Reading a helical, arginine-rich surface: notes on a designed minibinder

The target was a KTSC domain-containing protein from a marine sediment metagenome, and the site on it posed a mixed chemical problem. Most of the surface was helical. It offered a cluster of tyrosines and tryptophans, whose broad rings invite packing but also carry polar groups that can hydrogen-bond. Set among them were several arginines, whose positive charges call for acidic partners. A binder therefore had to be greasy and charged at once, with each property in the right place. The structures and the rankings below were all computed; nothing was measured in a laboratory, so whether any of these designs binds is unknown.

Target sequence: MTIKEFEIQYALGSLSEYTKDQLAYDSDTSKGILIILSTDKNYSIRYRVAGNFNTPKEVLTKLSVDKDWYVKWRAIRHMSGDLNK

Starting minibinder, 93 residues: SEEEEAAEAARITAEADAELAAIPDEEVEEAVEEAEEPPDDDVVEGLDFEQLVHYVLAKKLESLLEAAGLSDDYIDVAALDRIVKRFMRRRAQ

The two are predicted to dock like this:
């Protein structure tokens, strides 16, 4: 899925939670898509983004102060434990 | 094949979710009490009761996946949330 295609579908609200989860999980998902998903209302999606090795470091830093404790913890562990990409 | 591996991971994940949901409420409560004592992990500091339940169940789910050879990337966060919410509703009754 291209970033343009994603932006349209995401803005329309036509992406299922399953599709968003798969995109956030996939290591080949573009950084642009991950940036957008990192602000999703569903903390499960943000959790996946925090665990994705392709997520930009700046995004991980923002997720490390996320209001949801599980997202925050995931990002902190990812940043401190192993950012060996 | 990759298709067979994905199907197996999905089955393992679903079984782990079911096992988590089947943990007796008393066992969950005991685990929460242990997590509230002098913390072994800084992450539990400052969590309210529901968040501690979430933490305890998240750790158990991670352990179930690890025992089956899956990383914590396979955590079904939505299922975990539903299981936590169900426990909280039962406790409130």
């Amino acid at each position: 899925m291209t970033i343009k295609e994603f932006e349209i579908q995401y803005a329309l609200g036509s992406l299922s939670e399953y599709t968003k989860d798969q995109l956030a999980y996939d290591s080949d998902t573009s950084k642009g898509i991950l940036i957008i998903l990192s602000t999703d209302k569903n903390y499960s999606i943000r959790y996946r983004v925090a665990g994705n090795f392709n997520t930009p470091k700046e995004v991980l830093t923002k997720l490390s102060v996320d209001k949801d404790w599980y997202v925050k913890w995931r990002a902190i562990r990812h940043m401190s434990g192993d950012l060996n990409k | 094949s990759e298709e067979e591996e994905a199907a197996e991971a999905a089955r393992i994940t679903a079984e782990a979710d079911a096992e988590l949901a089947a943990i007796p409420d008393e066992e969950v409560e005991e685990a929460v009490e242990e997590a509230e004592e002098p913390p072994d992990d800084d992450v539990v500091e400052g969590l309210d009761f529901e968040q501690l339940v979430h933490y305890v169940l998240a750790k158990k789910l991670e352990s179930l996946l690890e025992a089956a050879g899956l990383s914590d990337d396979y955590i079904d966060v939505a299922a975990l949330d539903r299981i936590v919410k169900r426990f909280m509703r039962r406790r409130a009754q």

In the starting model, the binder met the target with a loop, its third helix, a second loop and its fourth helix. From the first loop, binder Val43 and Leu47 packed against target Trp69, and Val43 also touched target Trp73. On the third helix, binder His54, Tyr55 and Ala58 lay against the target's aromatic residues, while binder Glu62 formed a salt bridge with target Arg77. In the second loop, binder Asp72 and Asp73 paired with target Arg74. Binder Val77, on the fourth helix, sat among target Tyr43, Tyr47 and Tyr70. Each mutant was built on the best-ranked design so far, called the template, and was ranked against it by predicted binding.

The first mutant carried isoleucine 75 to valine and alanine 78 to glutamate. It ranked higher and became the template. Residue 75 lies in the second loop, where its backbone hydrogen-bonded to target Arg48. That bond survived, and the valine side chain also packed on target Tyr47. On the fourth helix, Ala78 had made only slight contact with target Ser44; Glu78 came near target Glu17, a like charge. The contacts thus pointed both ways and did not clearly explain the gain.

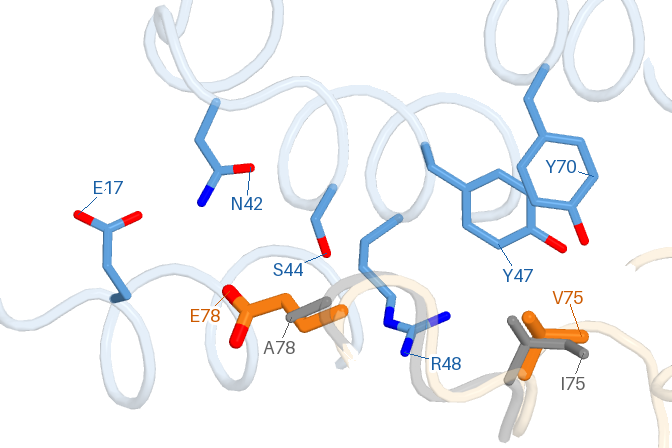
Isoleucine 75 to valine and alanine 78 to glutamate, with the old side chains gray, the new ones orange, and target residues including Glu17, Tyr47 and Arg48 blue. Only one of the repeated predictions is pictured each time, with dashes for its possible hydrogen bonds; the discussion ignores those that don't recur across predictions.

Next came alanine 22 to glutamate, histidine 54 to methionine and valine 75 to isoleucine. This mutant ranked far lower, and the template stayed. Residue 22 had no steady contact with the target before or after. Methionine 54 still packed on target Tyr43, Trp69 and Tyr70, but the histidine's hydrogen bond to Trp69 was gone. Methionine's side chain is a poor hydrogen-bonding partner, which may have contributed, though three mutations arrived together.

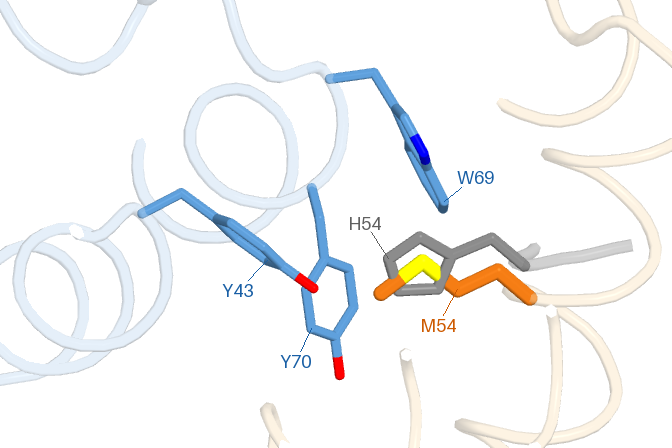
Histidine 54 to methionine, beside target Tyr43, Trp69 and Tyr70.

Another mutant combined alanine 58 to histidine with tyrosine 74 to phenylalanine, and it too fell far below the template, which was kept. Ala58 had packed on target Tyr70 from the third helix, and Tyr74 had hydrogen-bonded to target Tyr25 from the second loop. The model could not settle on a placement for the mutant, so its new contacts cannot be read. Phenylalanine lacks the hydroxyl of tyrosine and could not have kept that bond, but the pair leaves the blame unassigned.

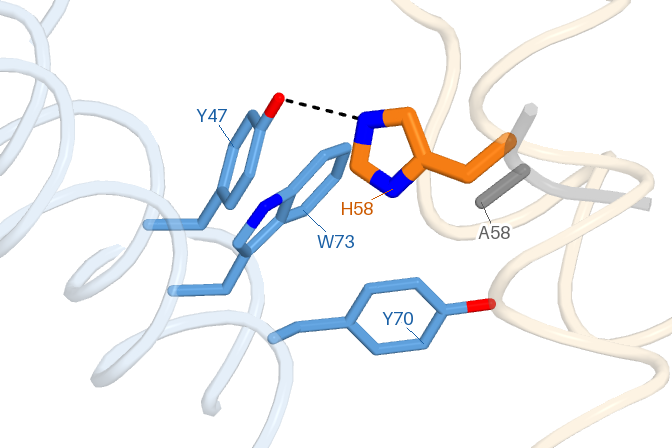
Alanine 58 to histidine, near target Tyr47, Tyr70 and Trp73.

Two loop positions changed in the mutant with leucine 47 to tyrosine and valine 75 to tryptophan. It ranked far lower, so the template was unchanged. Leu47 had packed on target Trp69, and Val75 on target Tyr47. Both replacements were much bulkier and may not have fitted those spaces; again the predicted placement was unreliable.

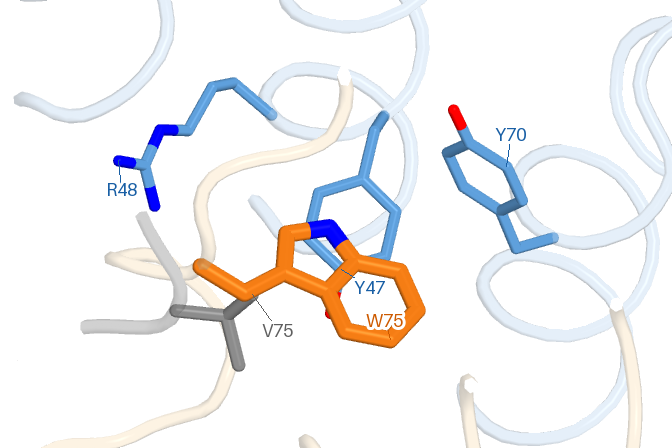
Valine 75 to tryptophan, near target Tyr47, Arg48 and Tyr70.

The following mutant brought histidine 54 to lysine, alanine 58 to histidine and valine 75 to isoleucine. It ranked higher and replaced the template. Lys54 kept its packing on target Trp69 and Tyr70, although the hydrogen bond to Trp69 was lost. His58 did more than the alanine had: it packed on target Tyr70 and Trp73 and hydrogen-bonded to Tyr70 and Arg77. A polar ring can both stack and hydrogen-bond, which may be why it suited this mixed patch. Tyr74 no longer bonded to target Tyr25, so that bond was evidently not essential to a good ranking.

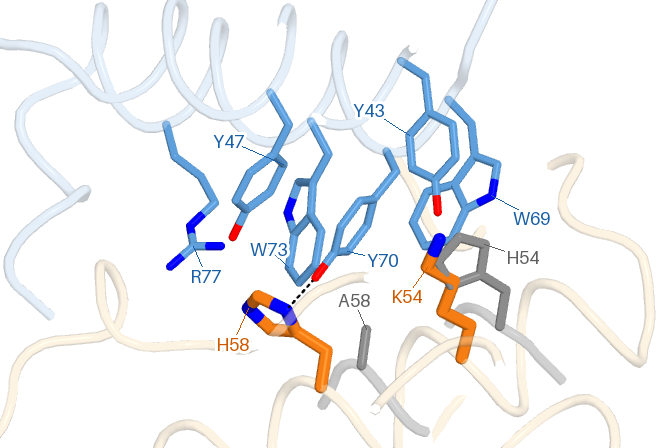
Histidine 54 to lysine and alanine 58 to histidine, among target residues including Trp69, Tyr70, Trp73 and Arg77.

Valine 43 to methionine and lysine 54 to glutamine were then tried together. The result ranked lower, and the template held. Met43 left target Trp69 but stayed on Trp73 and reached Ile76. Gln54 kept the lysine's contacts with Trp69 and Tyr70. What it lacked was the positive charge, which can be favorable beside aromatic rings; that is a possible reason, not an isolated one.

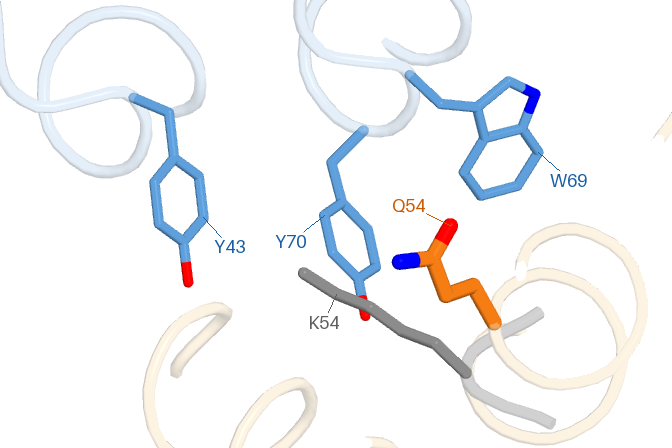
Lysine 54 to glutamine, beside target Tyr43, Trp69 and Tyr70.

With leucine 47 to phenylalanine, lysine 54 to leucine and isoleucine 75 to threonine, the mutant ranked far lower and was not carried forward. No trustworthy placement emerged. The template's residues had packed on target Trp69 and Tyr70 and held target Arg48 through the backbone of Ile75. All three mutations altered size or polarity at the interface, and nothing here separates their effects.

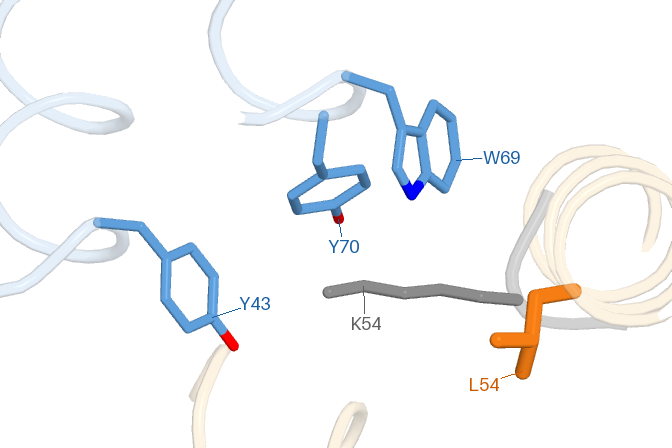
Lysine 54 to leucine, laid onto the earlier design's pose beside target Tyr43, Trp69 and Tyr70.

A mutant with valine 43 to tyrosine and histidine 58 to valine also ranked far lower, leaving the template in place. Its placement was uncertain. Valine's side chain cannot hydrogen-bond, so it could not have replaced the histidine's bonds to target Tyr70 and Arg77. That may have mattered, but the bulkier tyrosine at 43 is an equally open suspect.

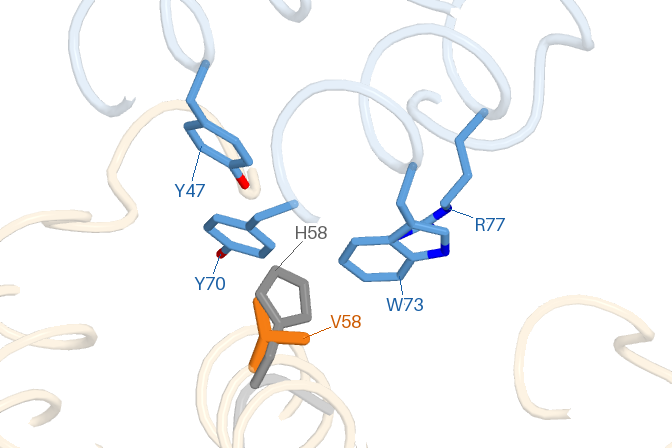
Histidine 58 to valine, near target Tyr47, Tyr70, Trp73 and Arg77.

Valine 43 to isoleucine and lysine 54 to proline gave a mutant that ranked lower than the template, which was retained. Ile43 exchanged target Trp69 for Arg77 while keeping Trp73. Pro54 still touched Trp69 and Tyr70, yet proline fits poorly within a helix and has no charge to offer, a likely handicap at this position.

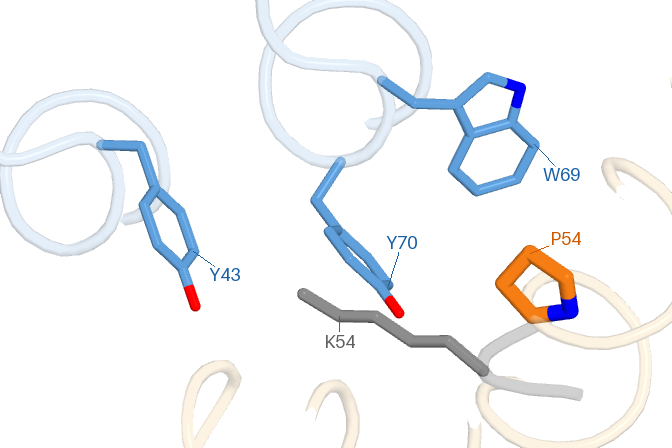
Lysine 54 to proline, beside target Tyr43, Trp69 and Tyr70.

On the third helix, histidine 58 to tyrosine was joined with glutamate 62 to aspartate. The mutant ranked far lower, and the template stood. Tyr58 packed on target Tyr47 and Trp73 and hydrogen-bonded to Tyr47, so it was hardly idle. Asp62, however, lost the salt bridge to target Arg77. Aspartate has the same charge as glutamate on a shorter side chain, and probably fell short.

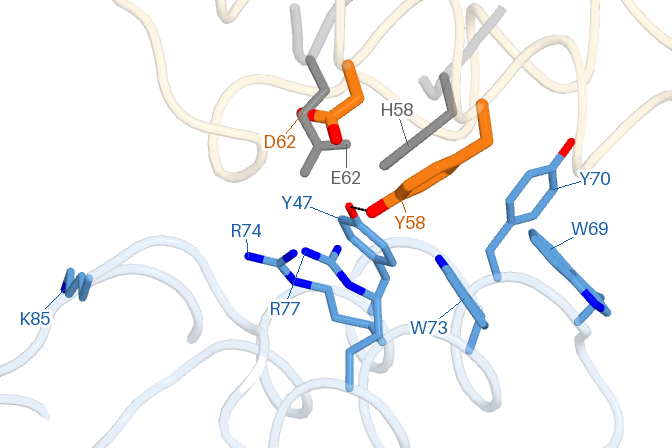
Histidine 58 to tyrosine and glutamate 62 to aspartate, among target residues including Tyr47, Trp73 and Arg77.

The same two positions changed again, as histidine 58 to arginine and glutamate 62 to valine. This mutant ranked far lower and was dropped. Its pose was not dependable, but the charges suggest a reason: near target Arg77, one mutation added a positive charge and the other removed the negative one.

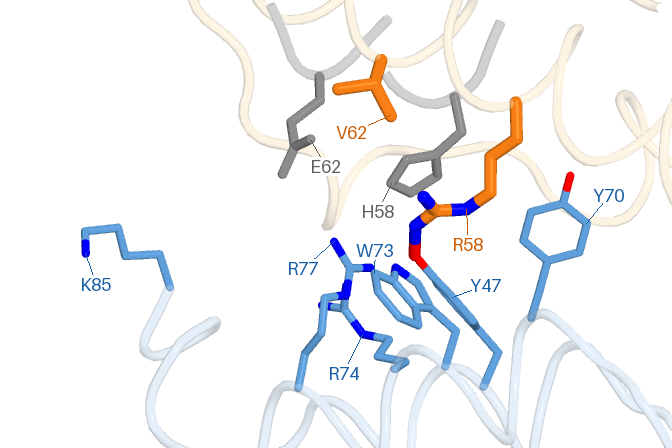
Histidine 58 to arginine and glutamate 62 to valine, among target residues including Tyr70, Trp73 and Arg77.

Tyrosine 55 to methionine and histidine 58 to leucine followed, ranking far lower, with no change of template. Tyr55 had packed on target Trp73, and His58 had both packed and hydrogen-bonded. The replacements removed two aromatic rings from a tryptophan-rich patch, a plausible cost, though the uncertain placement hides the details.

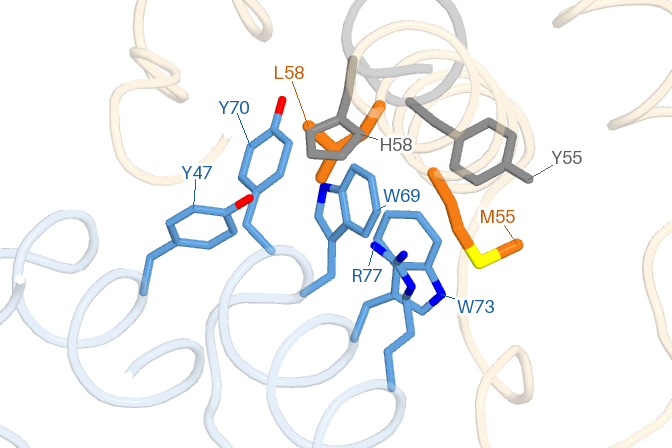
Tyrosine 55 to methionine and histidine 58 to leucine, near target residues including Trp69, Tyr70 and Trp73.

Isoleucine 75 to leucine and aspartate 81 to alanine made a mutant that ranked far lower; the template remained. Asp81, on the fourth helix, had hydrogen-bonded to target Tyr43, and alanine's side chain cannot. The model found no firm placement, so the share owed to Leu75 stays unknown.

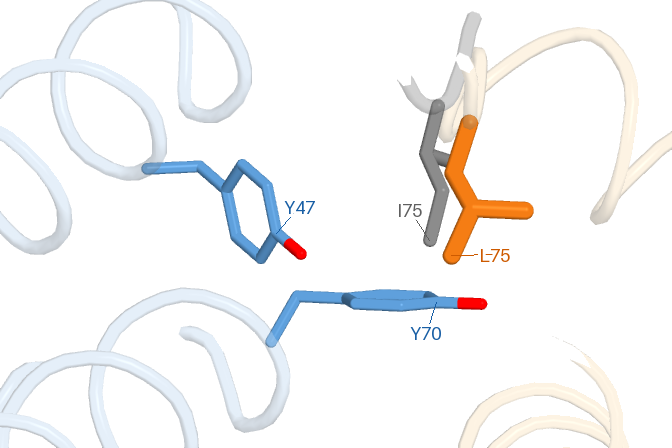
Isoleucine 75 to leucine, near target Tyr47 and Tyr70.

Aspartate 17 to leucine and aspartate 48 to asparagine lay away from the contacts. This mutant ranked higher and became the template. Neither position touched the target steadily before or after. Elsewhere, Tyr55 gained packing on target Trp69, and His58 moved its hydrogen bond from Tyr70 to Tyr47. These shifts accompanied the gain, but the contacts do not explain it.

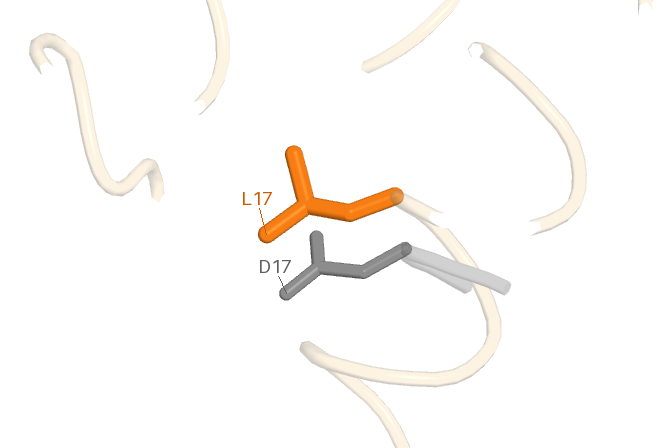
Aspartate 17 to leucine, with no target residue close enough to be drawn.

Aspartate 73 to tyrosine and glutamate 78 to valine were introduced next. The mutant ranked far lower, and the template was kept. Tyr73 still packed on target Tyr25, but lost the salt bridge to target Arg74 and the backbone hydrogen bond to Arg48. Val78 lost the contacts that Glu78 had made with target Tyr43 and Ser44. An uncharged side chain cannot pair with arginine, which probably counted against position 73.

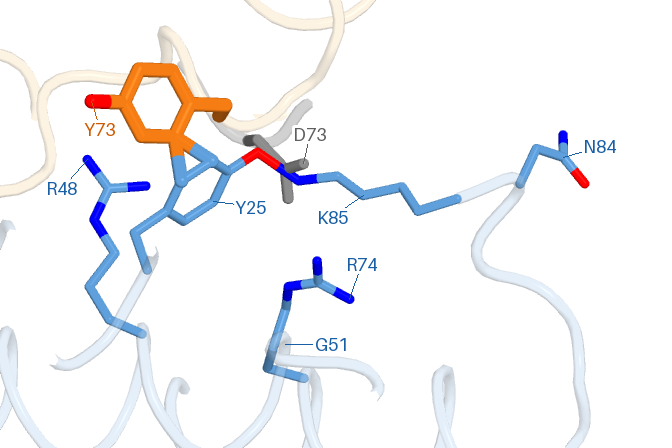
Aspartate 73 to tyrosine, among target residues including Tyr25, Arg48 and Arg74.

A triple mutant had lysine 54 to arginine, glutamate 62 to aspartate and aspartate 73 to glycine. It ranked far lower, so nothing was carried forward. Arg54 kept its packing and added a hydrogen bond to target Tyr43. Gly73 kept the backbone bond to target Arg48, but the salt bridges from 62 to Arg77 and from 73 to Arg74 both disappeared. Losing two acidic partners for arginine is the likeliest reason.

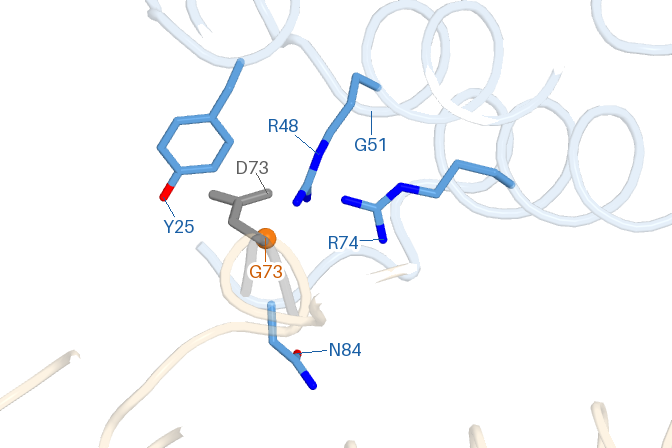
Aspartate 73 to glycine, among target residues including Tyr25, Arg48 and Arg74.

In the mutant with lysine 54 to glutamine and glutamate 78 to lysine, the ranking was lower and the template survived. Gln54 again kept its two aromatic contacts. Lys78 still packed on target Tyr43 and Ser44 and gained a hydrogen bond to Asn42, while Gln51 lost its contact with Trp69. Both mutations changed the charge, but the contacts alone do not account for the drop.

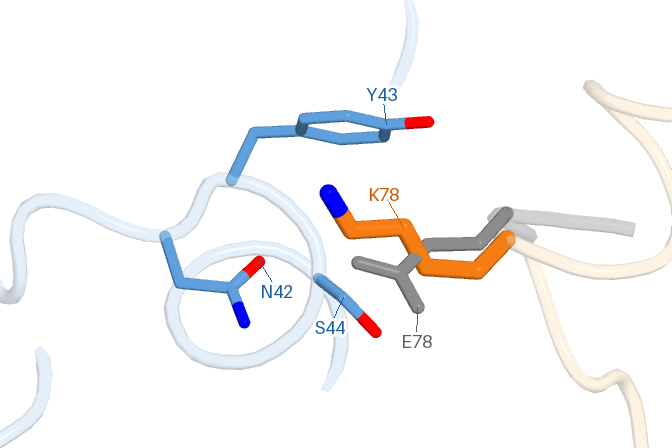
Glutamate 78 to lysine, near target Asn42, Tyr43 and Ser44.

Lysine 54 to valine and glutamate 78 to arginine produced a mutant that ranked far lower, and the template was again retained. Val54 stayed on Trp69 and Tyr70 without the lysine's charge. Arg78 turned away from target Tyr43 and Ser44 toward Tyr18 and Asp21. An arginine near an aspartate should be welcome, so the loss of charge at 54 may have weighed more, but this pair cannot prove it.

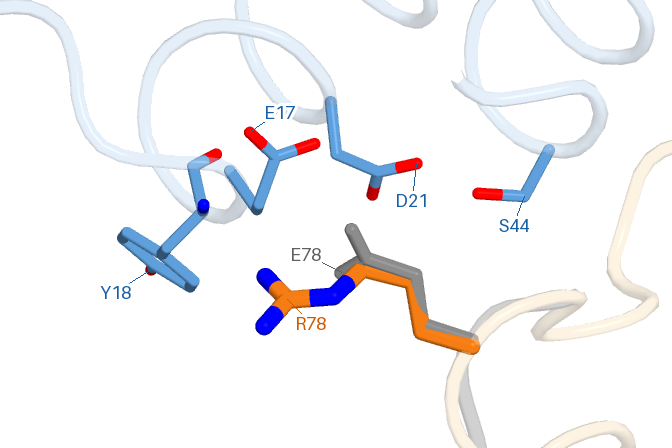
Glutamate 78 to arginine, with the old binder laid onto the new pose near target Glu17, Tyr18, Asp21 and Ser44.

The best design overall was therefore the mutant with leucine 17 and asparagine 48, which also carried lysine 54, histidine 58 and glutamate 78 from earlier rounds. Position 75 had returned to its original isoleucine. This design ranked far higher than the starting one, and its interface was predicted with confidence.

Best design: SEEEEAAEAARITAEALAELAAIPDEEVEEAVEEAEEPPDDDVVEGLNFEQLVKYVLHKKLESLLEAAGLSDDYIDVEALDRIVKRFMRRRAQ

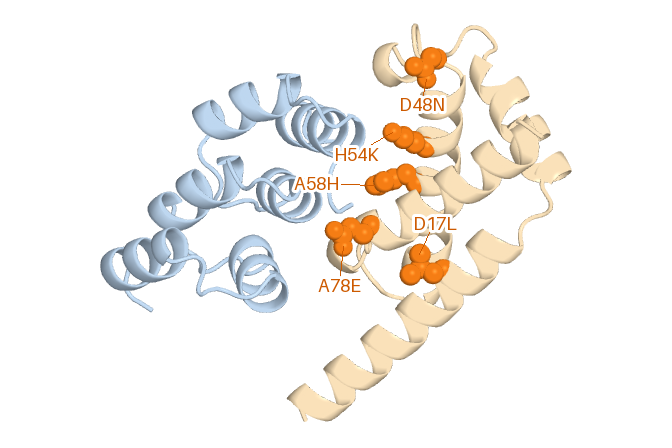
The whole final complex, with the target pale blue, the binder pale orange, and the side chains that differ from the start shown as orange spheres.

What does this target want from a binder? The predictions favor aromatic and compact greasy side chains against the target's rings, framed by acids that meet its arginines. Because every mutant combined mutations, each lesson about a single position is provisional. In the first loop, Val43 and Leu47 are worth keeping: every replacement tried there came in a lower-ranked mutant, including the large aromatics. On the third helix, the predictions favor lysine at 54, tyrosine at 55, and histidine at 58, where packing and hydrogen bonding are both useful. Glutamine, proline and greasy residues at 54 all appeared in mutants that lost ground. So did arginine, which means positive charge alone is not a sufficient recipe.

The acids look important. Glu62 faces target Arg77, and Asp73 faces target Arg74; mutants that lost either salt bridge ranked far lower. Shortening Glu62 to aspartate is best avoided, as is placing arginine at 58. At 75, isoleucine and valine both appeared in templates, whereas tryptophan, threonine and leucine did not. Glutamate at 78 and aspartate at 81 are also sensible to retain, with less certainty about why. Finally, the gain that came with changes at 17 and 48 is a reminder that positions outside the interface can matter to a prediction even when the contacts offer no explanation.